Scientist: The target is a bacterial addiction module antidote protein, possibly one domain of it. Its site is mostly helical, with aromatic and acidic residues.

Target sequence: MTSRSHDEWLREQLASDHEFMVEYLQAAFEESDTEDELLLALRAVVEAKGISKVAKTSGVKRESLSRALSPGGNPTLHTLAGVFKTLGLKISVHDAQGNDHDHPIMA

Starting nanobody, numbered sequentially: DVQLVESGGGVVQPGGSLRLSCVASGYRLILFDMGWYRQAPGKEREKVAHISGPGDTDYADSAKGRFTISRDESKNTVYLQMNSLRPEDTAAYYCRAELYPPGRDYWGQGTLVTVSS

In silico complex, binder last:
């Protein structure tokens, strides 16, 4: 596959492989340094599923969802909850201290 | 979190073969673009081979026809099969992973390959 095929491949995986989508989002939440990195990953998933379809099912306008998931966006809790419900996902909370202990910081 | 552990280095005669392994942790290989790099004493680290998430491979000119990158997703491991080794292949070999998302690089500690003339 080429670089353009890589993007098409990613979209197909996110759309058709639920386990892959979950792992992709888990990596985004755990490994992003900035909110924009996280928003970009969420946008990739929403675009793969169809932004108009996700917006409709989540009870928000397409333009509002698109803007919320753009760089500098600030999606409301309502919007995120709707998106996760649409994607068949639940959010849970974990103790960050346990995760920090598994991988000591390297100089 | 992500760790990369290389193994399989050693001392080999010219013309010999070695197989390097890099075990990745934290996420499945499909989320990584993986590669092998090497650094000989006094030289800059250089790419040797690369395999993308979907499985596309790319090789440095010095490696083409002699080295093969591959992976076993069930073992979360990337390999570098090195054949027809030459003294100039002597280097520390490093596994590199780029986790997507968010595009962050991780490196292993390296494994030493010595090809004695």
């Amino acid at each position: 596959m080429t670089s353009r095929s890589h993007d098409e491949w990613l979209r197909e995986q996110l759309a058709s492989d639920h386990e892959f989508m979950v792992e992709y989002l888990q990596a985004a939440f755990e490994e992003s340094d900035t909110e924009d990195e996280l928003l970009l990953a969420l946008r990739a998933v929403v675009e793969a599923k169809g932004i108009s379809k996700v917006a409709k099912t989540s009870g928000v306008k397409r333009e509002s969802l698109s803007r919320a998931l753009s760089p500098g966006g600030n999606p409301t809790l309502h919007t995120l909850a709707g998106v996760f419900k649409t994607l068949g996902l639940k959010i849970s909370v974990h103790d960050a201290q346990g995760n920090d202990h598994d991988h000591p910081i390297m100089a | 979190d992500v760790q990369l552990v290389e193994s399989g280095g050693g001392v080999v005669q010219p013309g010999g073969s070695l197989r390097l392994s890099c075990v990745a942790s934290g996420y499945r290989l499909i989320l990584f673009d993986m590669g092998w790099y090497r650094q000989a004493p006094g030289k800059e680290r250089e790419k040797v081979a690369h395999i993308s998430g979907p499985g596309d491979t790319d090789y440095a000119d010095s490696a083409k026809g002699r080295f093969t990158i591959s992976r076993d997703e069930s073992k979360n491991t990337v390999y570098l099969q090195m054949n027809s080794l030459r003294p100039e292949d002597t280097a520390a070999y490093y596994c590199r992973a780029e986790l997507y998302p968010p595009g962050r690089d991780y490196w292993g500690q390296g494994t030493l390959v010595t090809v004695s003339s």

Colleague: Every structure and outcome here is an in silico prediction, with binding judged by a model's score for the interface.

Scientist: The first round is R28I+L31M+P54R. Binder R28 forms a salt bridge with target E23, L31 lies against target F20, E23 and Y24, and P54 against target W9. What happens?

Colleague: Predicted binding is far weaker. The model finds no reliable pose, so contacts cannot explain why.

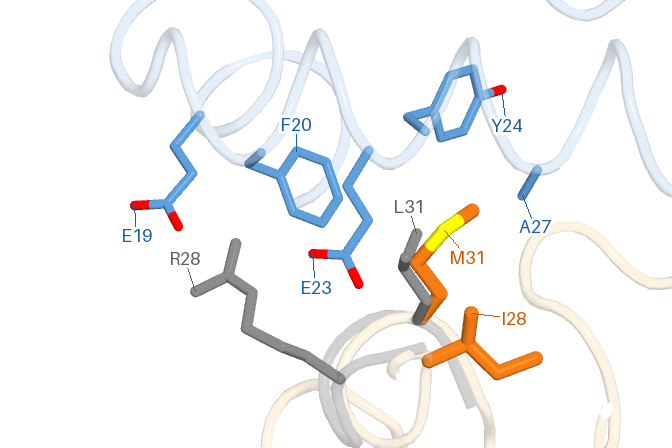
L31M+R28I overlaid on the earlier pose near target F20, E23 and Y24, with old side chains gray, new ones orange and target residues blue. These views use one predicted model apiece and draw its polar contacts as dashes; some don't hold up in repeat predictions, and the text doesn't count them.

Scientist: And P101A? That CDR3 proline touches target Y24, A27, A28 and A41.

Colleague: It ranks better and becomes the running best. Alanine keeps target Y24 and A28, while binder D33 and Y100 gain contact with target H6. Removing the ring may let the loop settle differently.

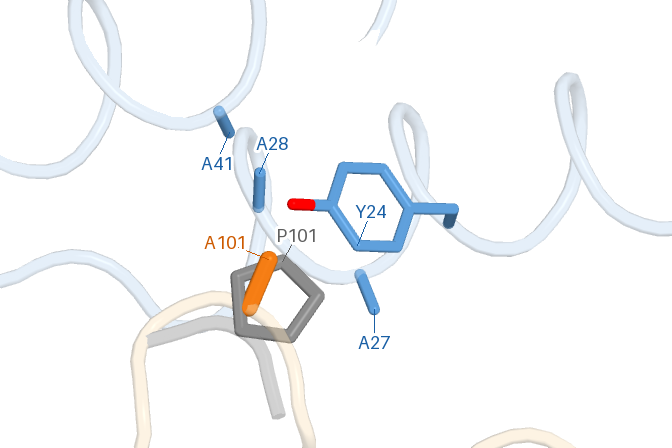
P101A beside target Y24, A27, A28 and A41.

Scientist: What about Y27L+L31P+G53Y? Binder Y27 touches target A27 and hydrogen-bonds to target E31, L31 covers target F20 and Y24, and G53 grazes target W9.

Colleague: It is far less likely to bind, by the model, and has no dependable pose. Losing the hydroxyl, kinking CDR1 or crowding CDR2 could each contribute.

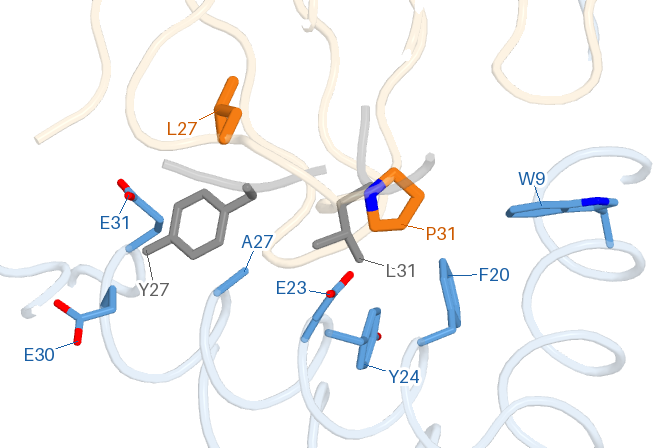
L31P+Y27L near target F20, Y24, A27 and E31.

Scientist: And F32L+P54G+P102G? Binder F32 has no steady contact, P54 meets target W9, and P102 meets target E31, S32 and E37.

Colleague: It ranks worse. The pose shifts, both glycines only skim the target, and binder Y100 leaves target H6 and W9. The loops may become too flexible.

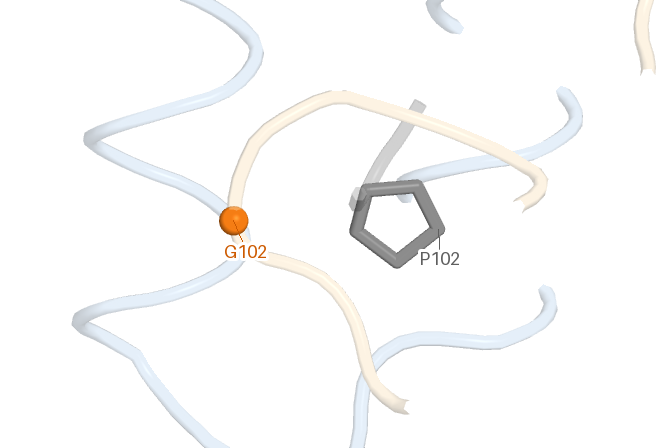
P102G, with the old binder overlaid on the new pose.

Scientist: How does Y100W fare? The tyrosine rests on target H6, W9 and Y24.

Colleague: It is inferior by the score. Tryptophan trades target Y24 for L10, and binder A101 loses target A28. The larger ring may displace its neighbour.

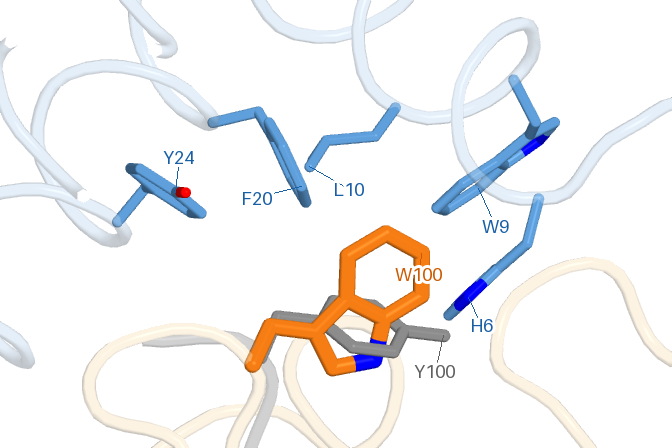
Y100W among target H6, W9, L10 and Y24.

Scientist: What about R28G+L31Y? Binder R28 pairs with target E23, and L31 covers target F20, E23 and Y24.

Colleague: It is expected to be a far weaker binder. Glycine makes no lasting contact, and tyrosine misses target Y24. The lost salt bridge or the added bulk could be responsible.

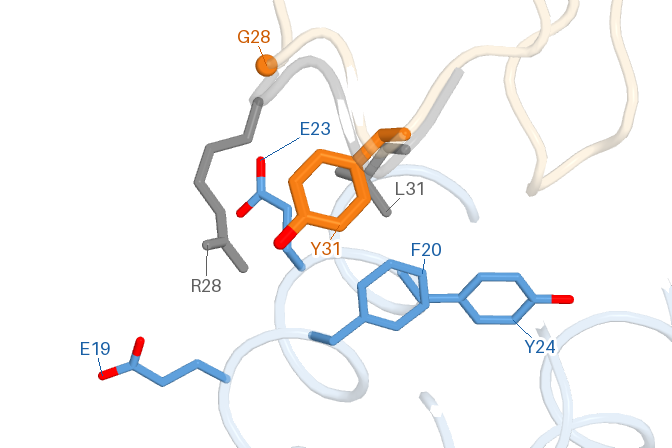
L31Y+R28G near target F20, E23 and Y24.

Scientist: And Y100I+P102T, replacing the tyrosine on target H6, W9 and Y24 and the proline against target E31, S32 and E37?

Colleague: Predicted binding is stronger, and both changes join the running best. Isoleucine touches target H6, W9 and L10, while threonine keeps target E31 and S32. Tryptophan has the same partners as isoleucine, so compactness may matter, though neither change is isolated.

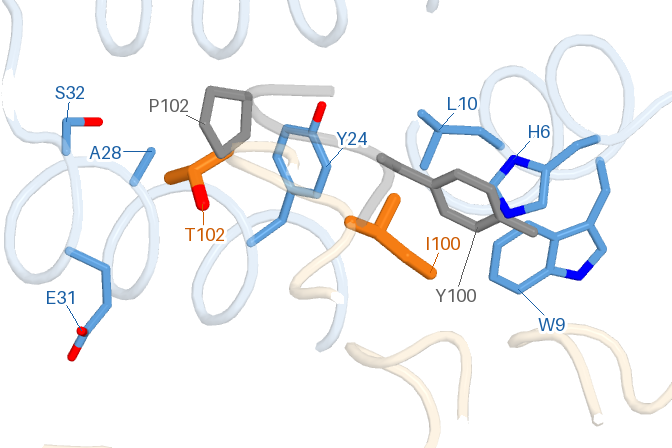
Y100I+P102T near target H6, W9, L10, E31 and S32.

Scientist: What of D33S+L99H+R104N? Binder D33 hydrogen-bonds to target H6, L99 touches target A27 and E31, and R104 forms salt bridges with target D33 and E37.

Colleague: It ranks far worse. Serine loses target H6, histidine keeps only target A27, and asparagine retains a hydrogen bond to the target's E31 backbone but no salt bridges. Lost charge pairing is one plausible cause.

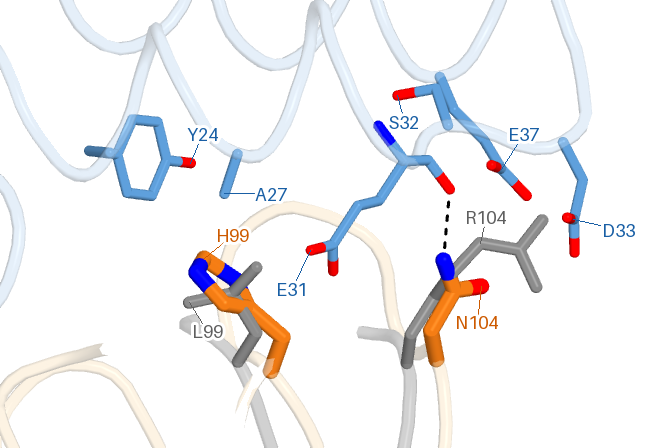
R104N+L99H near target A27, E31, D33 and E37.

Scientist: And L31V+R104V, changing that same arginine and the leucine on target F20, E23 and Y24?

Colleague: Predicted binding is much weaker. Binder V31 reaches only target E23, and V104 merely brushes the acidic patch. Valine is probably too short at one or both positions.

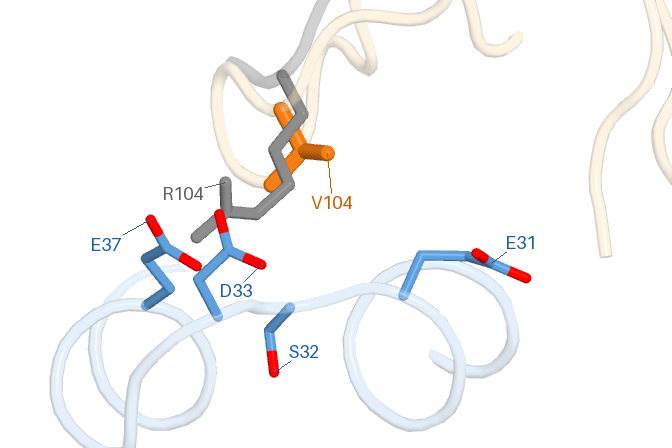
R104V beside target E31, S32, D33 and E37.

Scientist: How does G53D+P54Y do in CDR2? The glycine grazes target W9, and the proline rests on it.

Colleague: It is far inferior by the score. Both new residues contact target H6 and W9, but binder D33 loses its hydrogen bond to the former and I100 leaves the latter. The newcomers may displace more useful contacts.

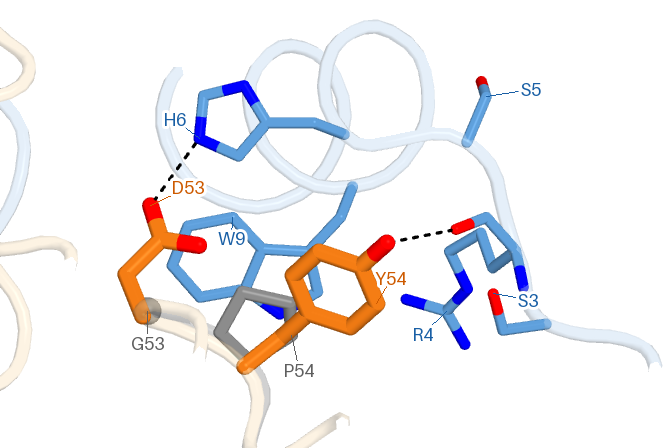
P54Y+G53D near target H6 and W9.

Scientist: What about L31F+I100D? Binder L31 meets target F20, E23 and Y24, and I100 meets target H6, W9 and L10.

Colleague: This round ranks far worse. Phenylalanine keeps leucine's partners, while aspartate hydrogen-bonds to target H6 but abandons W9 and L10. A charge on that hydrophobic surface is a plausible cause, though the phenylalanine may contribute.

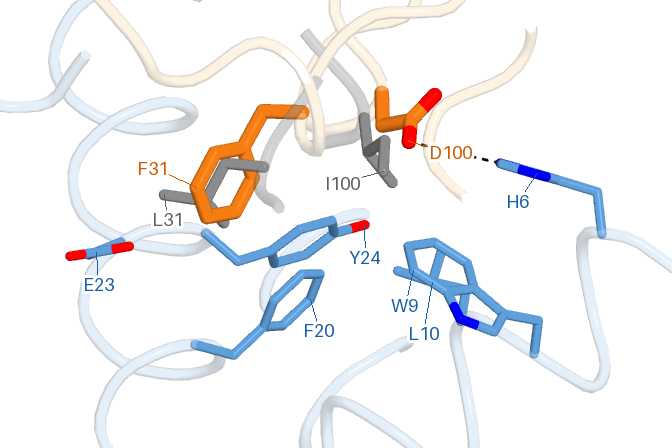
L31F+I100D among target H6, W9, F20 and Y24.

Scientist: And P54S alone, replacing the proline against target W9?

Colleague: Predicted binding is about the same, so the running best stays. Serine also rests on target W9, suggesting the ring is dispensable.

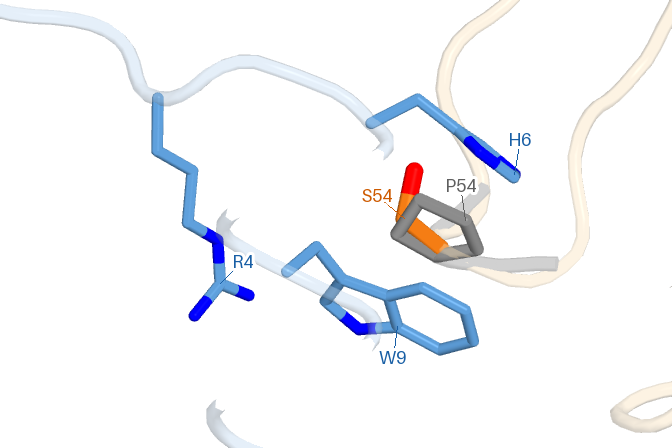
P54S near target R4, H6 and W9.

Scientist: What does S52A+P54S+L99I do? Binder S52 skims target H6, P54 meets target W9, and L99 touches target A27 and E31.

Colleague: It is superior by the score, and all three changes enter the running best. Alanine has no steady contact, serine keeps target W9, and isoleucine keeps target E31. Binder R104 moves a salt bridge from target D33 to E31, and binder Y106 now also lies against that glutamate. A closer fit there may help, but no single change can take the credit.

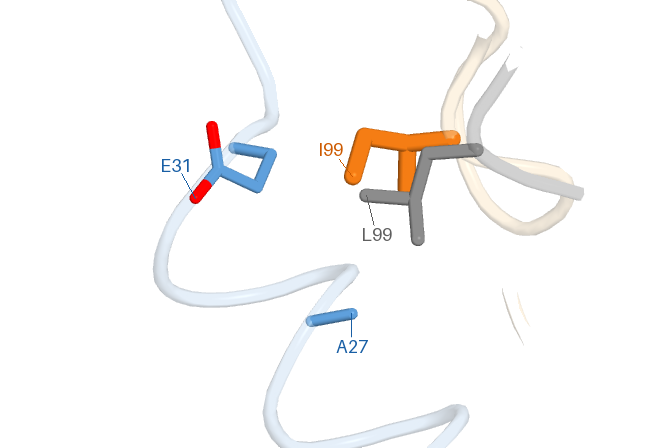
L99I beside target A27 and E31.

Scientist: And I99D+Y106E? Both old residues touch target E31, the tyrosine with a hydrogen bond.

Colleague: It is far less likely to bind, by the model. No trustworthy pose emerges, so repulsion between the new acids and target E31 is only an inference.

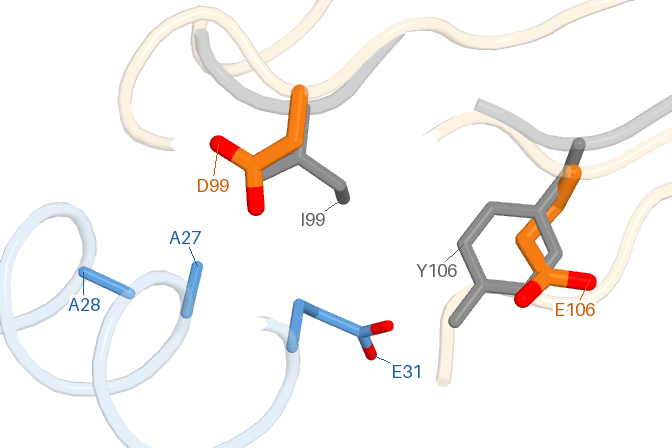
I99D+Y106E near target A27, A28 and E31.

Scientist: How about R28Q+D33R? Binder R28 has its salt bridge to target E23, while binder D33 now only grazes target H6.

Colleague: Predicted binding is far weaker. Glutamine offers target E23 just a hydrogen bond, the new arginine finds no steady partner, and binder Y106 stops resting on target E31. Lost charge pairing or added bulk could explain it.

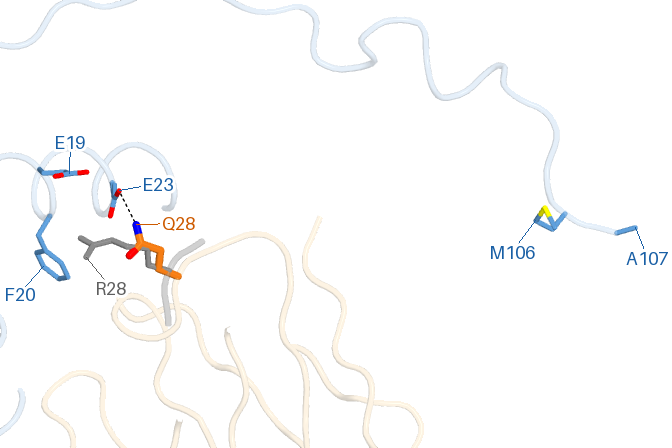
R28Q near target E19, F20 and E23.

Scientist: And I30R? That CDR1 isoleucine sits on target W9 and F20.

Colleague: It ranks about level and is not kept. Arginine retains target F20 and forms salt bridges with D17, E19 and E23, but leaves W9. Binder I100 trades target F20 and Y24 for L10. Gains and losses may cancel.

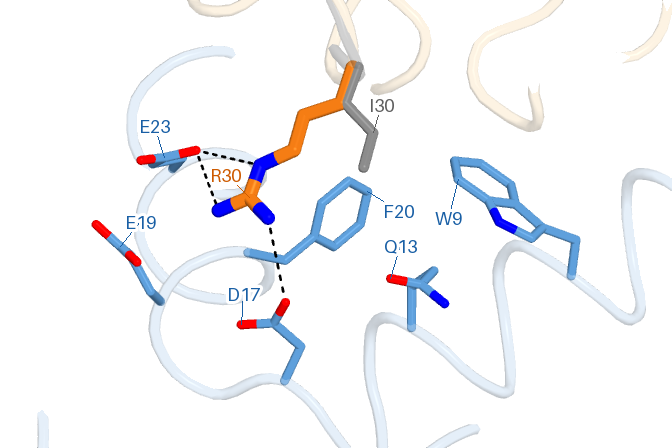
I30R among target W9, D17, E19, F20 and E23.

Scientist: What about Y27I? The tyrosine lies on target A27 and E31 and hydrogen-bonds to the glutamate.

Colleague: It is expected to be a much weaker binder. Isoleucine only skims target A27, binder I100 leaves target F20 and Y24, and Y106 no longer lies against target E31. Tyrosine's reach and hydroxyl probably anchor this edge.

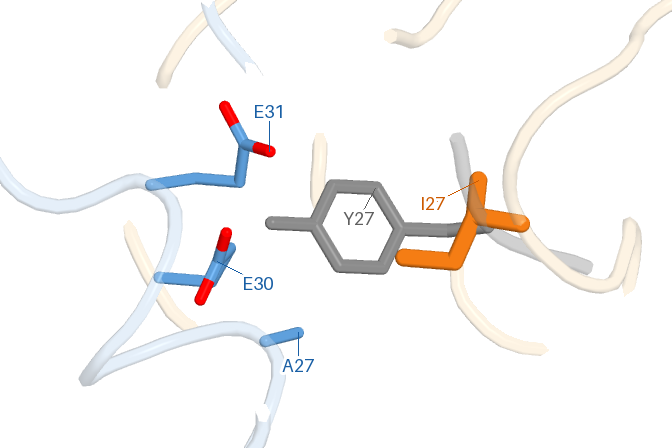
Y27I beside target A27, E30 and E31.

Scientist: Which design is best overall?

Colleague: The one carrying S52A+P54S+L99I+Y100I+P101A+P102T. It ranks far better than the start, with a confidently predicted interface.

Final sequence: DVQLVESGGGVVQPGGSLRLSCVASGYRLILFDMGWYRQAPGKEREKVAHIAGSGDTDYADSAKGRFTISRDESKNTVYLQMNSLRPEDTAAYYCRAEIIATGRDYWGQGTLVTVSS

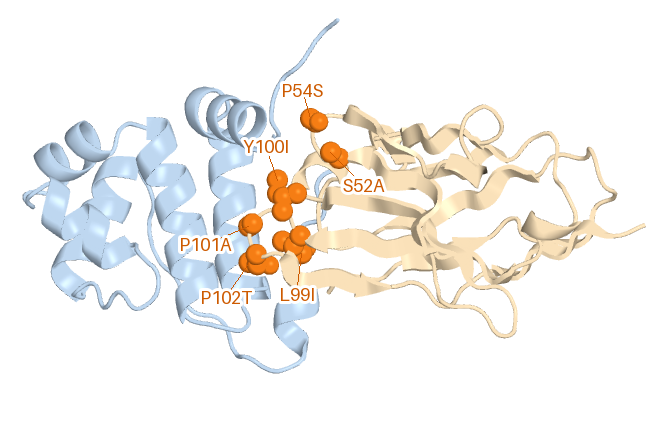
The final complex, target pale blue and binder pale orange, with side chains that differ from the start as orange spheres.

Scientist: So what does this target want from a binder?

Colleague: The predictions favor medium-sized hydrophobic side chains over target W9, F20 and Y24, supplied by binder I30, L31 and I100, with a small alanine at 101. Around them, they favor partners for the acids: binder R28 for target E23, and binder Y27, R104 and Y106 for target E31. Single changes support binder Y27 and A101 most directly, and suggest that position 30 tolerates arginine and 54 serine.

They disfavor tryptophan at binder 100 and, on evidence from combined changes, acids at 99, 100 or 106, replacing L31, removing either arginine, and crowding positions 53 and 54.